Target, a pilus assembly protein from Paraburkholderia: MPAATELGHTFELQAGLSLEQQLQSWAHDAGWTLTWNLTDDWVVPGNKSYGTDFAQAAQQVIEQAANNGADIRADLYSGNRSLVVHQAGAVR

Starting antibody Fv, numbered sequentially along its heavy (H:) and light (L:) chains: VH: EVQLVESGGGLVQPKGSLKLSCAASGFTFSDYQMNWVRQAPGKGLEWVARIFTKANNYVTYYADSVKDRFTISRDDSQSMLYLQMNNLKTEDTAMYYCVRGGFSYWGQGTSVTVSS VL: DIQMTQSPASLSASVGETVTITCRASGNVGGFVAWFQQKQGKSPQLLVYNANRLADGVPSRFSGSGSGTQYSLKINSLQPEDFGSYYCQHSDDYPWTFGGGTKLEIK

Every structure and binding outcome described here was predicted by computation, and none was measured.

## Design 1: L:G30I

The swap L:G30I, in CDR-L1, was predicted to bind more weakly than the starting design. The glycine had grazed the target's P45, G46, N47 and K48, and with isoleucine the complex could not be modelled confidently. A branched side chain may have been too bulky so close to this loop, and the swap was dropped.

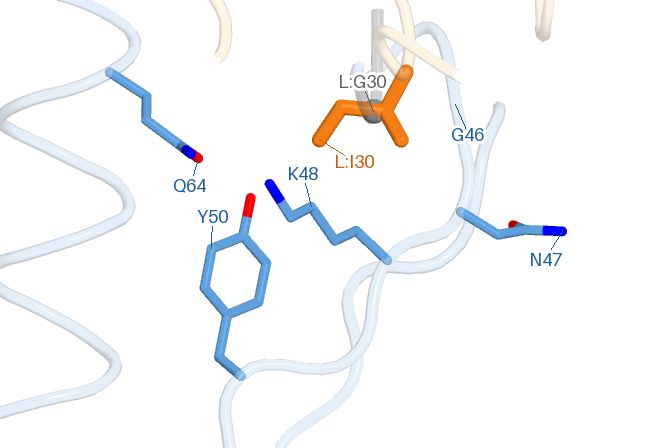
L:G30I, with the old residue in gray, the new one in orange, and target residues including G46, N47 and K48 in blue. Throughout, dashed lines are the polar contacts of just the one model drawn; the text follows the consensus of the predictions, so the two can differ.

## Design 2: L:G30Y

With L:G30Y, predicted affinity fell relative to the start. Again no reliable pose emerged, so the tyrosine's contacts could not be read. Crowding was a plausible explanation for both the aliphatic and the aromatic replacement. The starting sequence remained the best design so far.

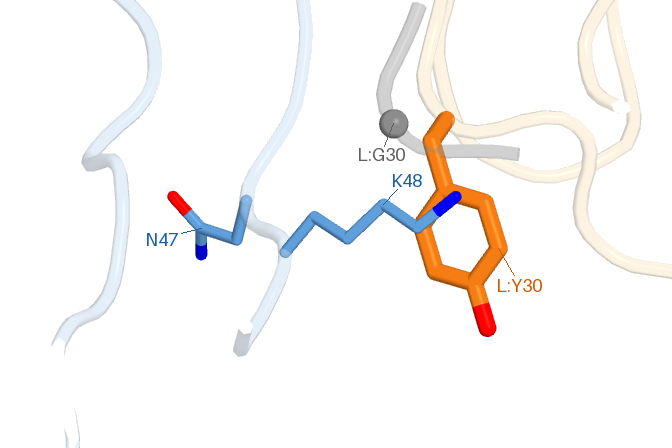
L:G30Y beside the target's N47 and K48.

## Design 3: H:G102L

In CDR-H3, H:G102L was expected to hurt binding and was not kept. The glycine's backbone had hydrogen-bonded to the backbone of target A66 and G69, where a helix ends. The leucine variant's placement was uncertain. Such bonds draw main chains close together, which probably left little room for a large side chain.

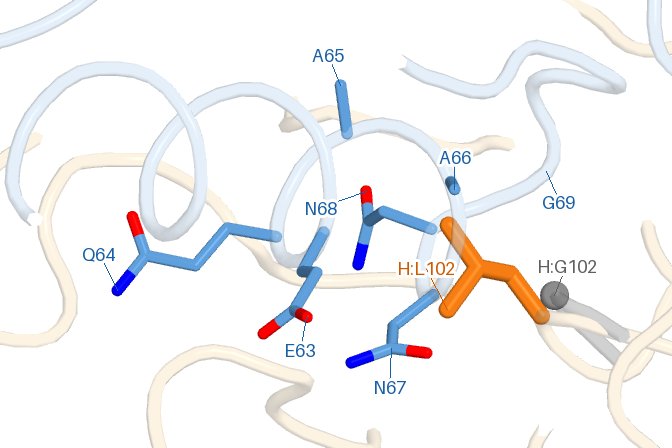
H:G102L laid onto the earlier design's pose, with target residues E63 through G69.

## Design 4: L:N50L

Predicted affinity rose with L:N50L, in CDR-L2. The asparagine had hydrogen-bonded through its backbone to target N68. Leucine preserved that bond and also settled against target W42 and A65. A backbone bond can survive a change of side chain, and the nonpolar surfaces of tryptophan and alanine likely suited leucine better than a polar amide. This became the best design so far.

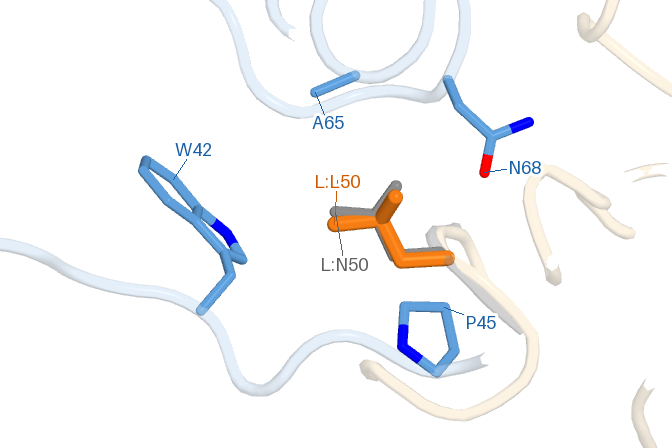
L:N50L among the target's W42, P45, A65 and N68.

## Design 5: H:G102S/L:F32H

The pair H:G102S/L:F32H was predicted to bind far more weakly than design 4. H:G102 had bonded to the backbone of target A66 and G69, while L:F32, in CDR-L1, had rested against target Q64 and A65 and made a backbone hydrogen bond to N68. The variant gave no trustworthy pose, and this design alone could not divide the blame. Neither swap was kept.

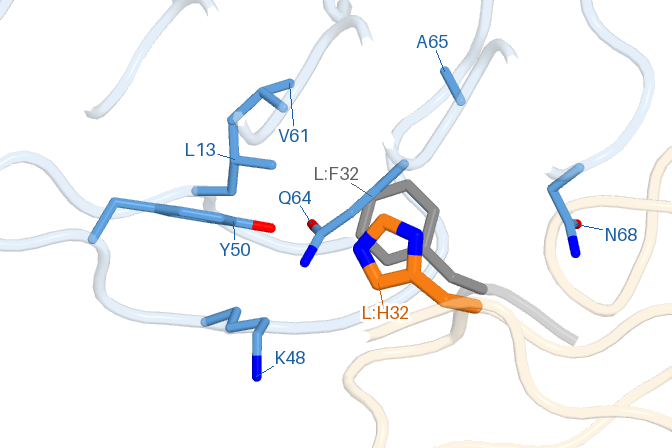
L:F32H laid onto the earlier design's pose, near target residues including Q64, A65 and N68.

## Design 6: H:G101T/H:S104N

Together, the CDR-H3 swaps H:G101T/H:S104N were expected to help. H:G101 had only brushed target A66, whereas threonine lay against N67. H:S104 had hydrogen-bonded to target D71, whereas asparagine merely skimmed G69. Elsewhere, H:Y32 gained a hydrogen bond to target D71, while H:D31 lost its bond to the target's G89 backbone and H:Q33 its bond to N67.

The added packing may have outweighed the lost bonds, but neither swap was tried alone. Both joined L:N50L in the best design so far.

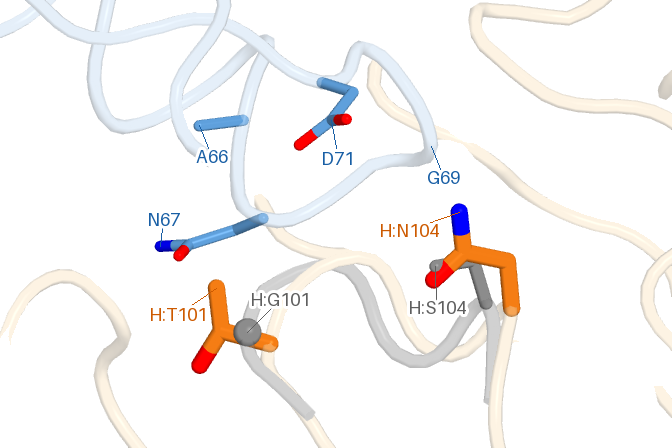
H:G101T/H:S104N with the target's A66, N67, G69 and D71.

## Design 7: L:L50S

Predicted affinity fell sharply with L:L50S. Serine retained the backbone hydrogen bond to target N68 but gave up leucine's packing against W42, A65 and N68, and L:Y49 lost contact with target A70. New contacts, from L:F32 to target N68 and from L:S91 to the N67 backbone, did not compensate. Serine and asparagine had now both fared worse than leucine, suggesting that nonpolar bulk mattered here. Leucine stayed.

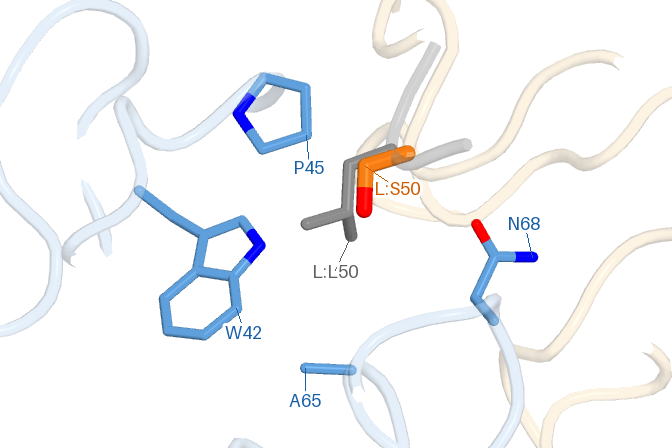
L:L50S with target residues W42, P45, A65 and N68.

## Design 8: L:F32H

On its own, L:F32H was predicted to bind much more weakly than design 6. Phenylalanine had covered Q64 and A65 on the target helix, and the histidine variant could not be placed with confidence. Histidine is also aromatic, but its smaller, more polar ring may have matched that surface poorly. The swap was discarded. It could have been enough to explain design 5, leaving the effect of H:G102S unknown.

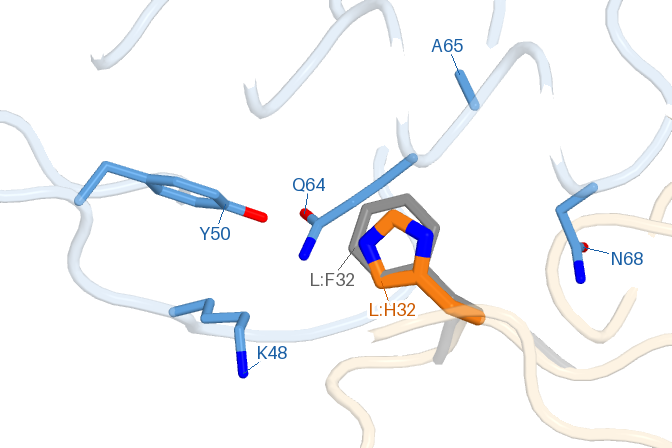
L:F32H laid onto the earlier design's pose, beside target K48, Y50, Q64, A65 and N68.

## Design 9: H:T101V/H:G102Q

The combination H:T101V/H:G102Q was expected to hurt. Valine leaned on target N67 as threonine had. Glutamine kept the backbone bond to target A66 and pressed against G69 and D71, but glycine's backbone bond to G69 was gone. That loss may have mattered, although removal of the threonine hydroxyl could also have contributed. Design 6 remained the best design so far.

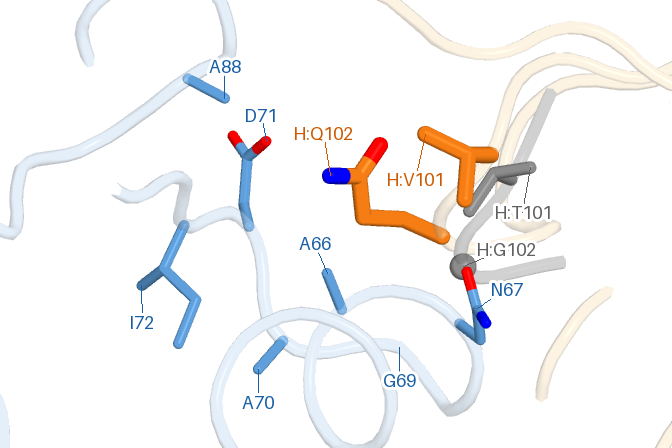
H:T101V/H:G102Q near target residues including A66, N67, G69 and D71.

## Design 10: H:T28I

Predicted affinity was essentially unchanged by H:T28I, in CDR-H1. Threonine's hydrogen bond to the backbone of target G89 gave way to isoleucine packing against the same residue. The interactions appeared to be of similar worth, and the swap was not carried forward.

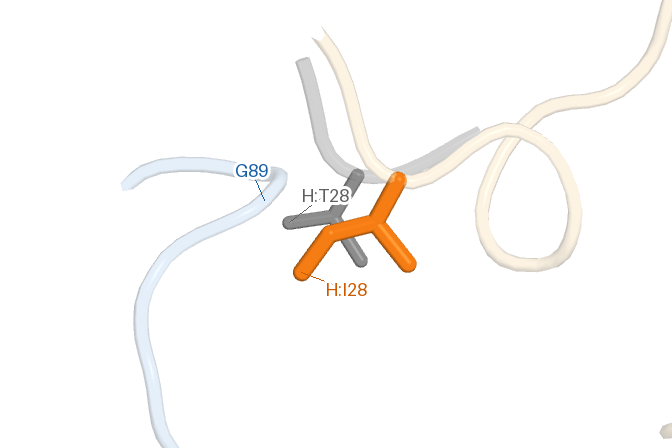
H:T28I next to the target's G89.

## Design 11: H:G102L

Made this time on design 6, H:G102L caused a large fall in predicted affinity. The glycine had still been bonded to the backbone of target A66 and G69, and leucine once more left the pose in doubt. The changes at H:101 and H:104 had apparently not made room for it, so glycine was retained.

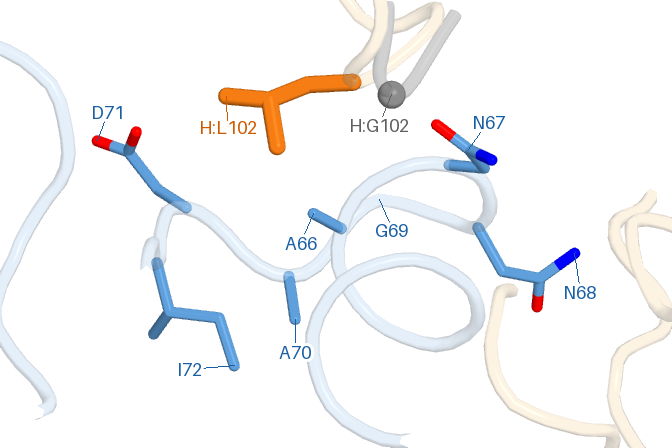
H:G102L with target residues A66 through I72.

## Design 12: L:L50S/L:A51V

The CDR-L2 pair L:L50S/L:A51V was predicted to bind far more weakly than the best design so far. Serine kept the backbone bond to target N68 and added another hydrogen bond to it, but lost leucine's packing against W42, A65 and N68. Valine sat against target P45, which alanine had only grazed. H:D31 also gained a salt bridge to target R92, and L:F32 a contact with N68.

As in design 7, added contacts did not seem to replace the leucine, though valine's own effect was not isolated. Both swaps were dropped.

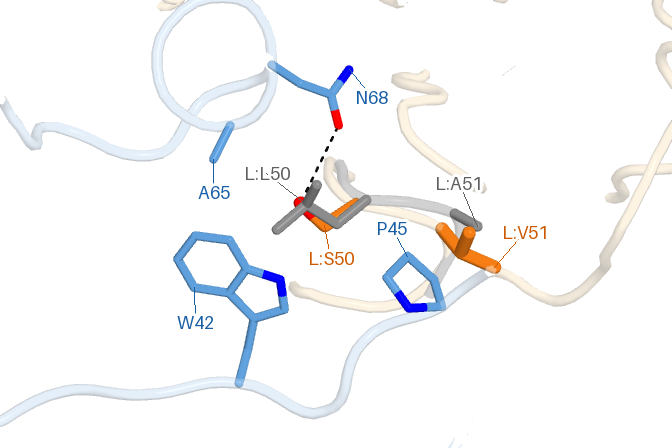
L:L50S/L:A51V among the target's W42, P45, A65 and N68.

## Design 13: L:G30S

With L:G30S, predicted binding stayed about level. Where glycine had made only glancing contact, serine hydrogen-bonded to the backbone of target N47 and lay against K48. However, H:G102 lost its backbone bond to target G69, and L:F32 its contact with A65. A small side chain seemed tolerable here, with gains and losses roughly cancelling. Design 6 kept its place.

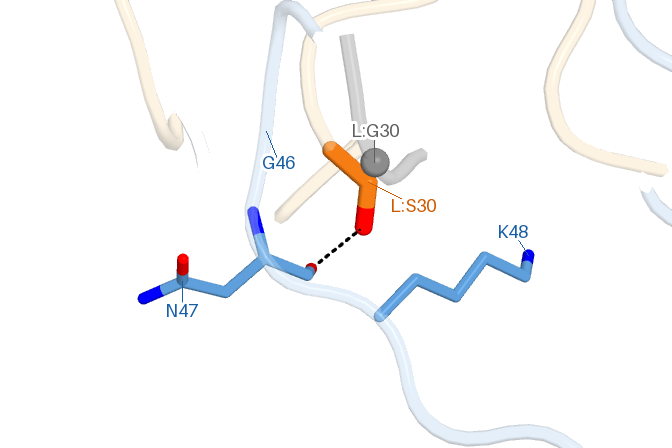
L:G30S beside target G46, N47 and K48.

## Design 14: H:D31S

The CDR-H1 variant H:D31S was predicted to bind more tightly than design 6. Aspartate had formed a salt bridge with target R73, while serine only lightly touched R73, A88 and G89. Next door, H:Y32 gained packing against target D71.

The contacts did not fully explain this result. A salt bridge can be worth little once the cost of stripping water from its charges is paid, and the smaller residue may have let the tyrosine settle. The swap entered the best design so far.

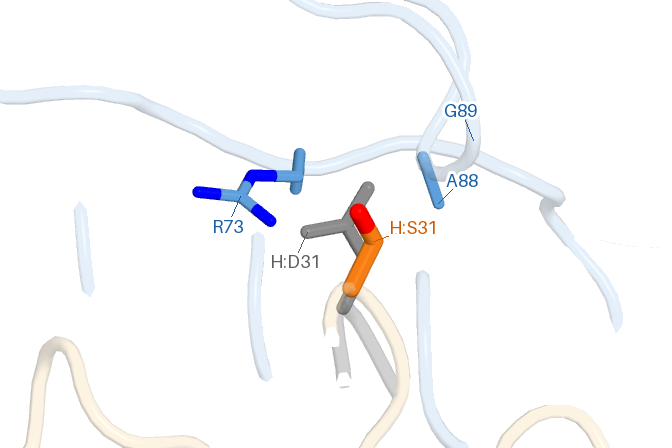
H:D31S with the target's R73, A88 and G89.

## Design 15: L:L50N/L:S91N

Predicted affinity fell steeply with L:L50N/L:S91N. The leucine had covered target W42, A65 and N68, and L:S91, in CDR-L3, had fitted against target N67 and N68 while hydrogen-bonding to N68. No dependable pose was found for the variant. Undoing design 4 probably contributed, but the separate effect of L:S91N was unknown, and neither swap was adopted.

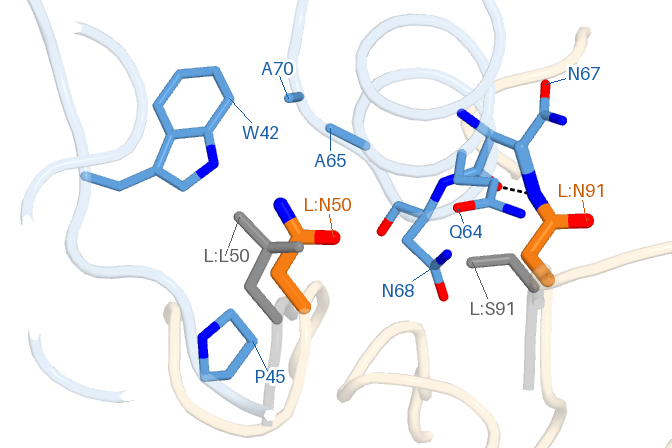
L:L50N/L:S91N near target residues including W42, A65, N67 and N68.

## Design 16: L:G30D

The swap L:G30D was expected to hurt relative to design 14. In that design, the glycine had made a backbone-to-backbone hydrogen bond with target G46. Aspartate instead lay against target K48 and formed a salt bridge with it. Meanwhile, L:N28 lost its bond to the target's N47 backbone, L:F32 its contact with A65, and H:F52 its contact with E63.

As with isoleucine and tyrosine, a side chain larger than serine may have disturbed the fit, even with a complementary charge. Glycine stayed.

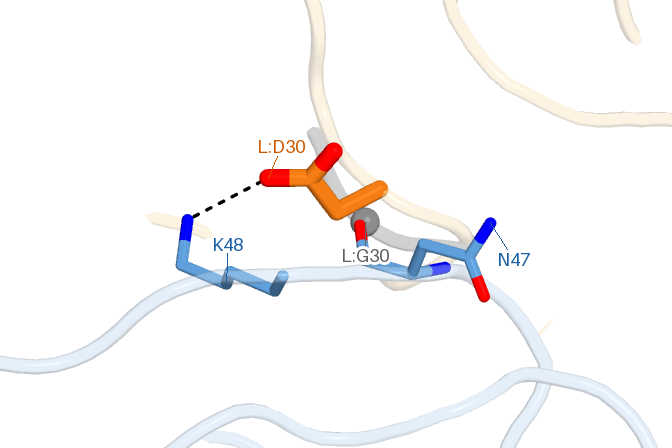
L:G30D next to target N47 and K48.

## Design 17: H:F103K

With H:F103K, in CDR-H3, predicted affinity rose above that of design 14. Phenylalanine had scarcely reached target N67. Lysine lay against target D71, and its backbone bonded to that of G69, taking over from H:G102. H:N104 gained a hydrogen bond to the target's N67 backbone, while L:G30 lost its bond to G46.

A positive charge may have been welcome near the acidic D71, but no salt bridge from the lysine was modelled, so the rearranged backbone bonding was also a plausible cause. The swap was kept.

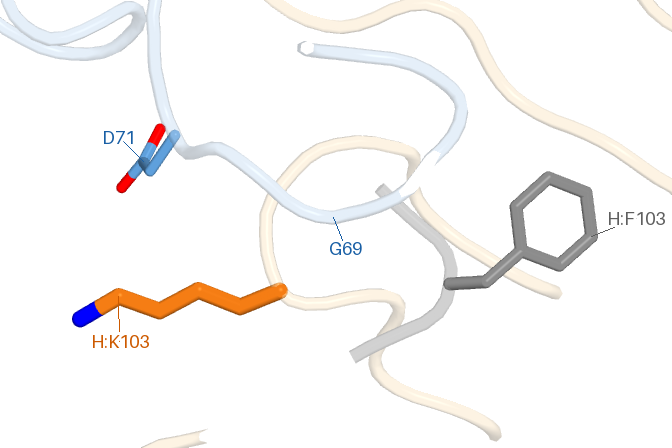
H:F103K with target G69 and D71, the old binder laid onto the new pose.

## The resulting design

Design 17 was the best overall and was predicted to bind far more tightly than the start. It carried H:D31S/H:G101T/H:F103K/H:S104N/L:N50L.

Its sequence: VH: EVQLVESGGGLVQPKGSLKLSCAASGFTFSSYQMNWVRQAPGKGLEWVARIFTKANNYVTYYADSVKDRFTISRDDSQSMLYLQMNNLKTEDTAMYYCVRTGKNYWGQGTSVTVSS VL: DIQMTQSPASLSASVGETVTITCRASGNVGGFVAWFQQKQGKSPQLLVYLANRLADGVPSRFSGSGSGTQYSLKINSLQPEDFGSYYCQHSDDYPWTFGGGTKLEIK

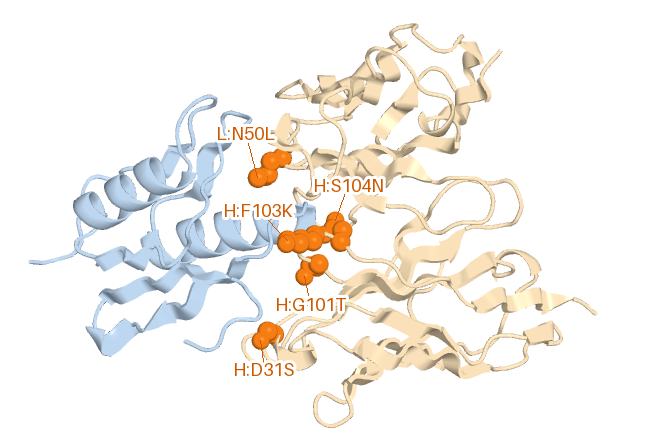
The whole final complex, with the target in pale blue, the binder in pale orange, and side chains that differ from the start as orange spheres.

## What this target wants from a binder

The predictions favored nonpolar side chains against the target's W42 and the helix around A65. Leucine at L:50 and phenylalanine at L:32 had the clearest support, since more polar replacements lowered predicted affinity.

At the helix end, from target A66 to D71, they favored close backbone contact with CDR-H3. That meant glycine at H:102, lysine at H:103, and threonine at H:101 together with asparagine at H:104. Small residues were preferred at L:30, where glycine or serine served, and serine outdid aspartate at H:31.

Polar contacts completed the modelled interface. H:R100, L:R53 and L:D92 formed salt bridges with target D71, D40 and K48, respectively. H:R50 and L:S91 hydrogen-bonded to target N67, with L:S91 also reaching N68, while H:Y32 and L:Y49 combined packing with hydrogen bonds. None of these was swapped alone, so the case for keeping them rested on their contacts.

The predictions argued against bulk at L:30 or H:102, against polar replacements at L:50 or L:32, and against gaining a salt bridge at the expense of the surrounding fit.